The target is the antitoxin HicB from Micrococcaceae.

Target sequence: MGAKRVLEATAVKEGKWWTITIPEIDQVTATKKIAEVEEYANSLAAAVLDVPNDEVEVTVTFAVPEAVSTEWEKARTETRRAKELTIDAAAHTRTVIQRLHGDGYTTRDIEKVLGMSFQRVSQILNS

Starting binder sequence: NGPTFDTPEAIEKYIQILKELRDETVRKYNRLKKDPEATKEEVEAYKRRAEIFQNNIDIFEERKEEKQ

In silico complex, binder last:
């Protein structure tokens, strides 16, 4: 069982650079490329703690600019609600198909009655 | 409380910390480079650490100049 130190970092875009802060070790690193943020965070933490890179895991949270934070949260909430409604609709659809099948309707019958391809009907019945 | 970067003086103080980290990393790299038991991956990891610290120093030097 290998021991791994887990740290948290926050990355904020400040002008041209992503500034990466690791409060637990009171240290900061920076990079111009967002793709390098996690490597830079991990390398900083491993260096400060004086351990191999694979003995540290840094979890980075990328900051959303305050100017768009409210609109982003609204978008996330609406997306989550739409997914929930889609799941609920799928559950209702499954119930209808299962009941029709139990009453002796074939997949071809159900296709015509519900306007749903018989392939999708069969997939739902076999799931 | 982490480092602050509100003034050129605060930035310079942090640059000195980064330079110390870089210099320590370079010393470890040079020792590992000559160690027959060190793997190539270990040596390259320390070289990359030193490069990252140097890039970080360069960025904060530029940031300090923007505050002056």
């Amino acid at each position: 069982m290998g021991a791994k130190r887990v740290l948290e970092a926050t990355a904020v875009k400040e002008g041209k650079w992503w500034t990466i802060t690791i409060p637990e070790i009171d240290q900061v690193t920076a990079t111009k490329k967002i793709a390098e943020v996690e490597e830079y965070a991990n390398s900083l933490a491993a260096a400060v703690l004086d351990v191999p890179n694979d003995e540290v895991e840094v979890t980075v949270t990328f900051a959303v600019p305050e100017a768009v934070s409210t609109e982003w949260e609204k978008a996330r909430t609406e997306t989550r609600r739409a997914k929930e409604l889609t799941i609920d609709a799928a559950a209702h659809t499954r119930t209808v198909i299962q009941r029709l099948h139990g009453d002796g309707y074939t997949t071809r019958d159900i296709e015509k009655v519900l306007g749903m391809s018989f392939q999708r009907v069969s997939q739902i019945l076999n799931s | 409380n982490g480092p602050t970067f509100d003034t050129p003086e605060a930035i310079e103080k942090y640059i000195q910390i980064l330079k110390e980290l870089r210099d320590e990393t370079v010393r470890k790299y040079n020792r590992l480079k000559k160690d027959p038991e060190a793997t190539k991956e270990e040596v390259e990891a320390y070289k990359r650490r030193a490069e990252i610290f140097q890039n970080n120093i360069d960025i904060f030097e530029e940031r300090k100049e923007e505050k002056q």

All structures and outcomes described here are computed predictions, not measurements.

Swapping I to T at position 59 likely disfavors complex formation. In the starting design, which serves as the baseline, I59 on the binder's second helix rests against target W17, A30 and T31. The variant has no reliable bound structure, perhaps because the smaller, more polar threonine covers this patch poorly. I59 stays.

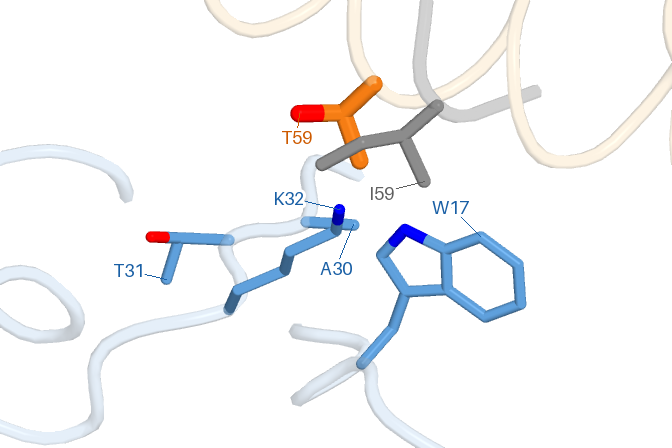
I to T at position 59, with the old side chain in gray, the new one in orange, and target W17, A30, T31 and K32 in blue. The close-ups each come from a single predicted structure, whose polar contacts are dashed; only those that persist from model to model count as bonds in the text.

With R to K at position 63, the binder may well bind the target less avidly. R63, on the second helix, forms a salt bridge with target E14 and a hydrogen bond with target T19. Lysine yields no dependable pose, suggesting that positive charge alone is not enough here. The baseline stands.

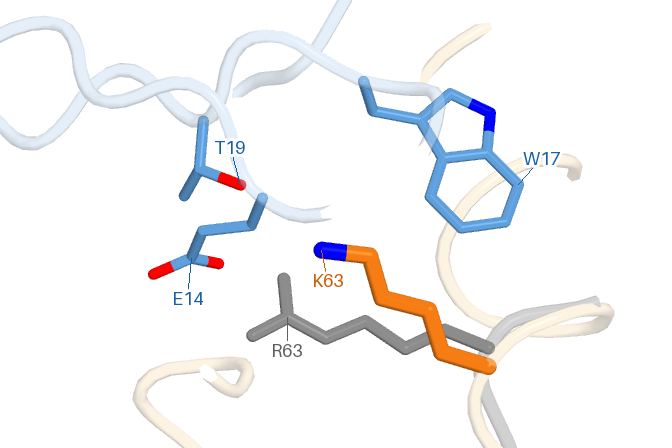
R to K at position 63, overlaid on the baseline pose near target E14, W17 and T19.

If the binder takes on F to R at position 60, its engagement with the target will likely be impaired. F60, on the second helix, covers target V28 and A30. The variant cannot be placed with confidence, plausibly because a charged group suits these nonpolar residues badly. F60 is retained.

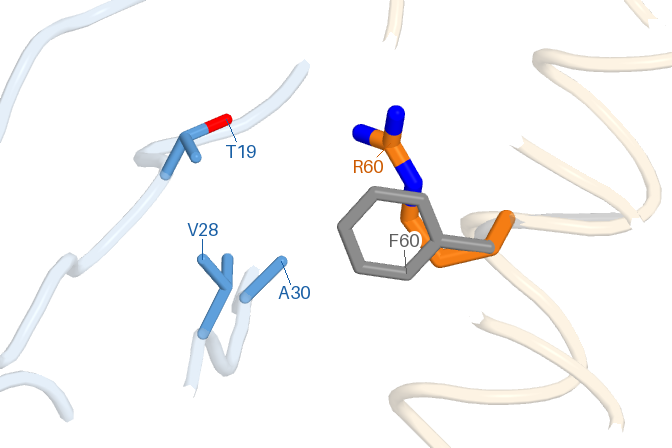
F to R at position 60, overlaid on the baseline pose near target T19, V28 and A30.

Once I to S at position 59 is introduced, binding is predicted to weaken. The docking becomes uncertain, and serine offers little hydrocarbon to replace isoleucine's packing against target W17, A30 and T31. The swap is dropped.

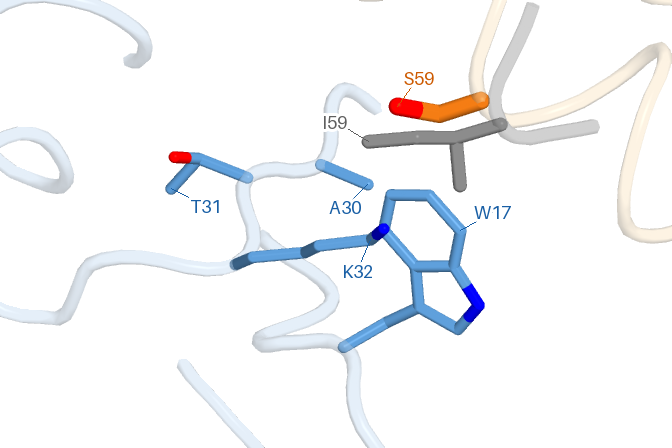
I to S at position 59, beside target W17, A30, T31 and K32.

Swapping N to Q at position 56 likely disfavors complex formation. From the second helix, N56 hydrogen-bonds to target T29 and to the backbone of target V28 and A30. Glutamine gives no trustworthy pose. It carries the same amide farther out, where that polar group may lack suitable partners. The baseline is unchanged.

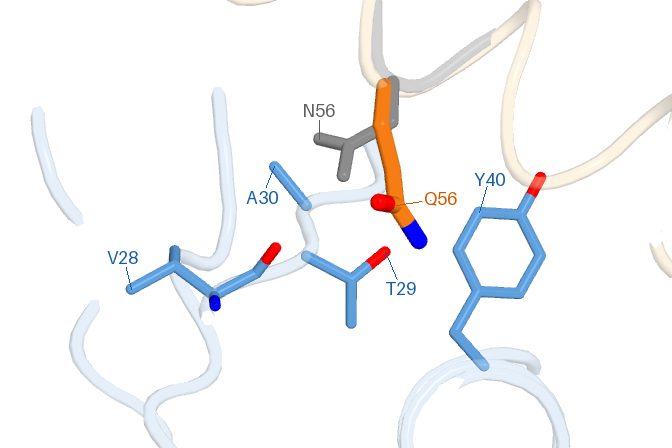
N to Q at position 56, overlaid on the baseline pose near target V28, T29, A30 and Y40.

With R to H at position 63, the binder may well hold the target less avidly. No reliable complex emerges. Histidine may give up arginine's links to target E14 and T19 without supplying anything in their place, and it is not kept.

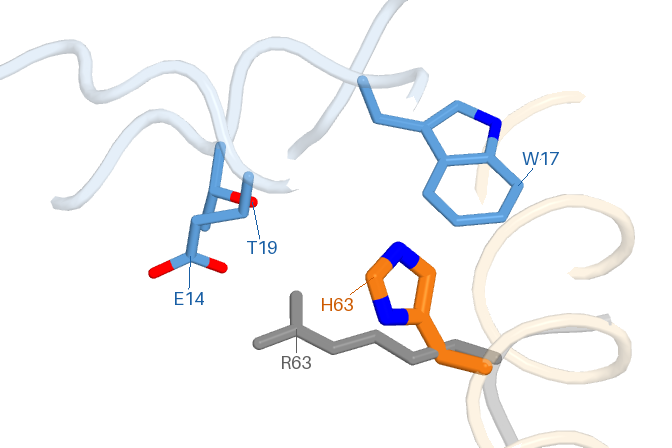
R to H at position 63, overlaid on the baseline pose near target E14, W17 and T19.

If the binder takes on I to W at position 59, its engagement will likely be impaired. The variant's placement is uncertain, but the indole ring may be too bulky for the space beside target W17, A30 and T31. Isoleucine remains.

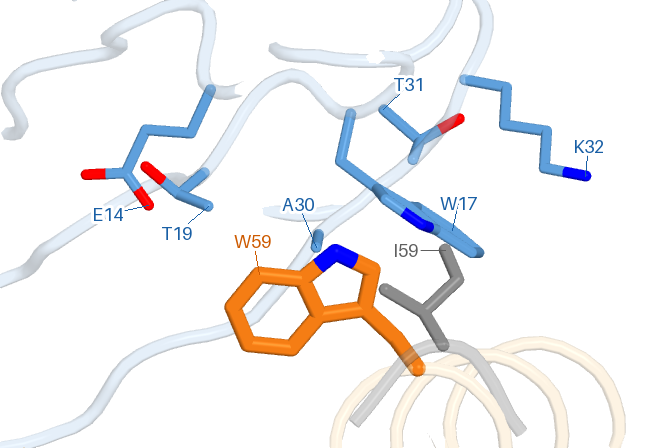
I to W at position 59, among target residues including W17, A30 and T31.

Once R to M at position 63 is introduced, the design is predicted to bind far more tightly. The polar links to target E14 and T19 give way to packing against target W17. A flexible, uncharged side chain seems to suit that aromatic ring better than arginine, lysine or histidine does. This variant becomes the baseline.

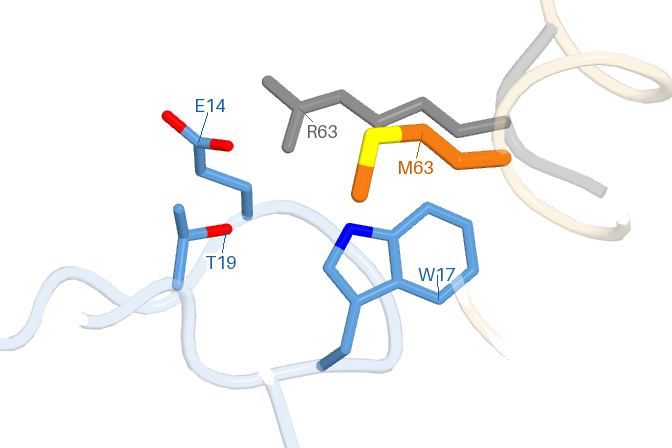
R to M at position 63, beside target E14, W17 and T19.

Swapping Y to W at position 46 likely disfavors complex formation strongly. Y46, on the second helix, only grazes target V51, yet the variant has no dependable pose. So slight a contact does not explain so large a loss. Y46 stays.

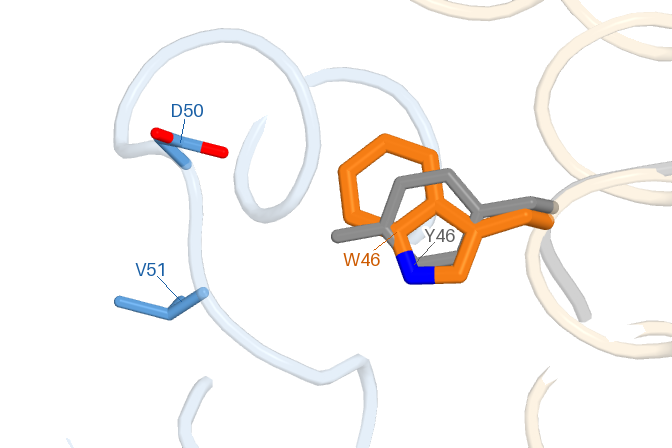
Y to W at position 46, overlaid on the baseline pose near target D50 and V51.

With F to L at position 5, the binder may well bind the target more avidly. Both side chains reach target V28 from the binder's N-terminal loop. Nearby, binder P3 gains packing against target T21, D26 and Q27. Meanwhile, binder Y14 loses its hydrogen bonds to target Q27 and the V28 backbone, and binder N56 loses its bond to the target A30 backbone. The smaller leucine may let the loop settle closer, outweighing these losses. L5 joins M63 in the baseline.

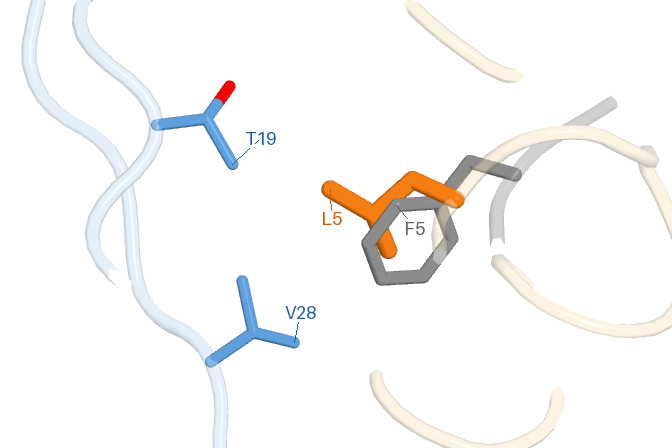
F to L at position 5, beside target T19 and V28.

If the binder takes on E to D at position 62, its engagement will likely be greatly impaired. E62, on the second helix, forms salt bridges with target K16 and K32 while leaning on target W17. Aspartate keeps the W17 contact but loses the bridges, probably because it is too short to reach the lysines. Contacts elsewhere also shift. E62 is retained.

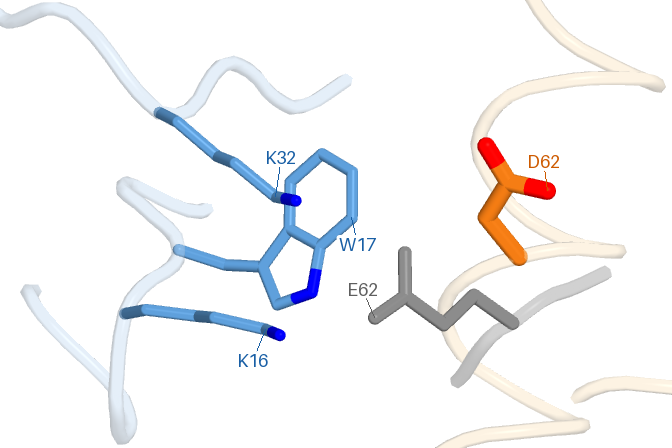
E to D at position 62, beside target K16, W17 and K32.

Once K to R at position 28 is introduced, weaker binding is expected. Either residue bridges from the first helix to target D50. Elsewhere, binder Y14 and Y46 gain hydrogen bonds, but binder R48 loses its salt bridge to target E39, and binder P3 and L21 lose some packing. The larger arginine may nudge the interface out of its preferred fit. K28 stays.

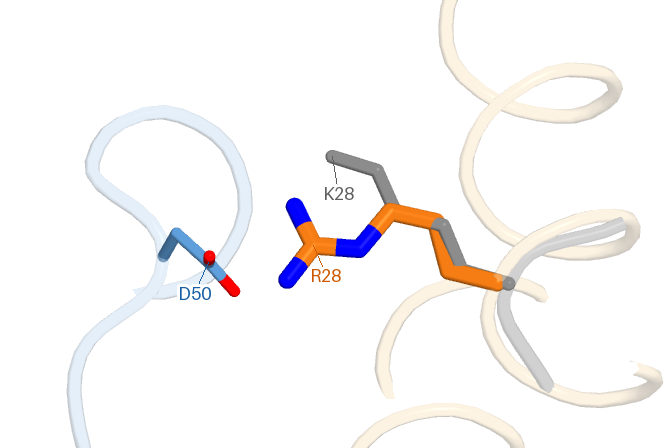
K to R at position 28, with the baseline binder overlaid on the variant's pose near target D50.

Swapping I to L at position 59 likely disfavors complex formation strongly. Leucine matches isoleucine in size and nonpolar character, yet gives no reliable pose. Together with the threonine, serine and tryptophan variants, this suggests that target W17, A30 and T31 select for isoleucine's particular branched shape. The baseline stands.

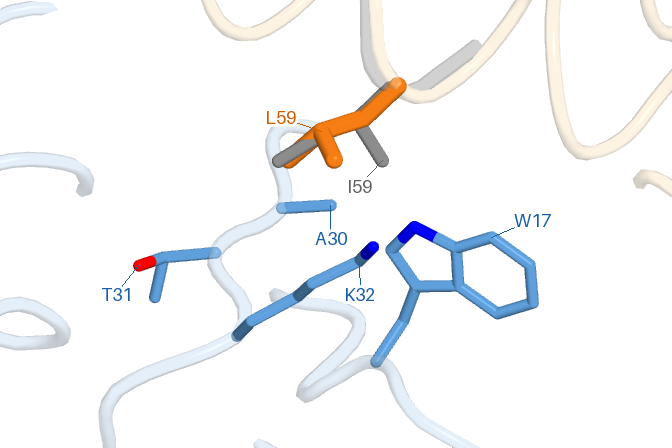
I to L at position 59, beside target W17, A30, T31 and K32.

With L to W at position 21, the binder may well bind much less avidly. L21, on the first helix, touches target A47, whereas tryptophan meets target Q27 and V48. Binder Y14 regains its hydrogen bonds, but binder P3 loses contact with target T21 and D26, and binder F53 with target S43. The large ring may wedge the surfaces apart. The swap is dropped.

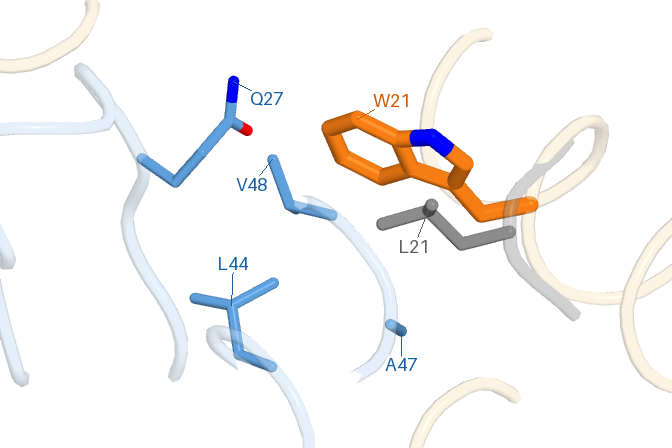
L to W at position 21, beside target Q27, L44, A47 and V48.

If the binder takes on N to M at position 56, its engagement will likely be enhanced. Methionine gives up the hydrogen bond to target T29 but still lies against that residue, and it also reaches target Y40. Since glutamine fared worse on an earlier baseline, added length seems useful here when it is nonpolar. M56 enters the baseline.

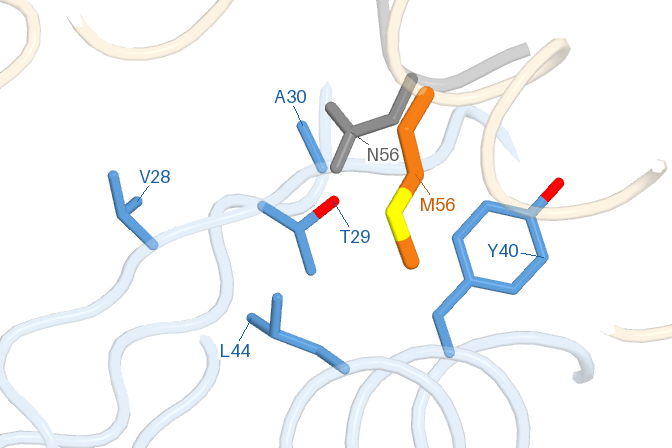
N to M at position 56, beside target V28, T29, A30, Y40 and L44.

Once F to L at position 60 is introduced, predicted binding is neither appreciably tighter nor weaker. F60 covers target V28, T29 and A30, while leucine only brushes A30. New packing of binder L5 on target T29 and binder Y14 on target Q27 may compensate. With no clear gain, F60 remains.

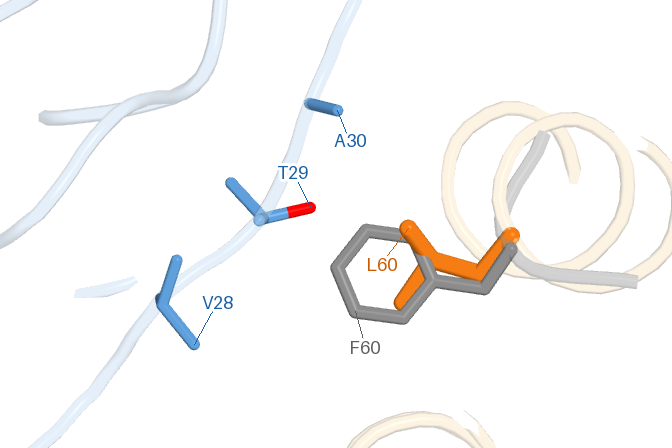
F to L at position 60, beside target V28, T29 and A30.

The best design combines F to L at position 5, N to M at position 56 and R to M at position 63. Its interface is modelled with confidence, and it is predicted to bind far better than the start.

Final binder sequence: NGPTLDTPEAIEKYIQILKELRDETVRKYNRLKKDPEATKEEVEAYKRRAEIFQNMIDIFEEMKEEKQ

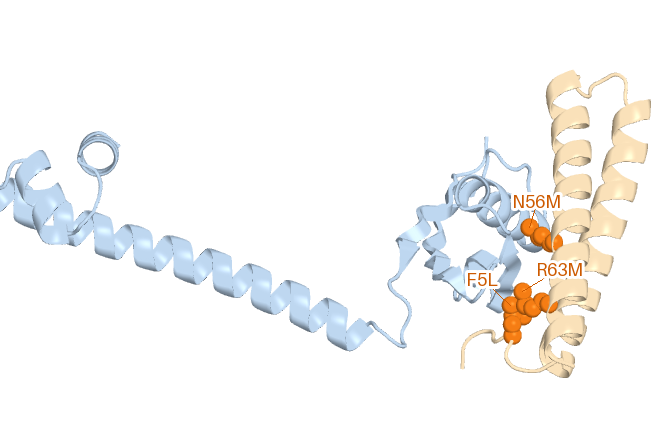
The final complex, with the target in pale blue, the binder in pale orange, and side chains that differ from the start as orange spheres.

For this target, the predictions favor a second helix with closely fitted nonpolar side chains: methionine at 56 against target T29 and Y40, isoleucine at 59 against target W17, A30 and T31, and methionine at 63 against W17. Position 60 accepts phenylalanine or leucine. Binder R49, I52 and F53 extend the interface along the target's helix, although no variant tests them. Outside the second helix, leucine is preferred to the aromatic alternatives tried at 5 and 21.

The favored salt bridges use glutamate at 62 for target K16 and K32, and lysine at 28 for target D50. The predictions argue against tryptophan at 21, 46 or 59, small polar residues at 59, glutamine at 56, arginine at 60, and basic residues at 63. They also counsel care with conservative swaps, since keeping the charge at 28 or 62, or the size at 59, does not preserve predicted binding.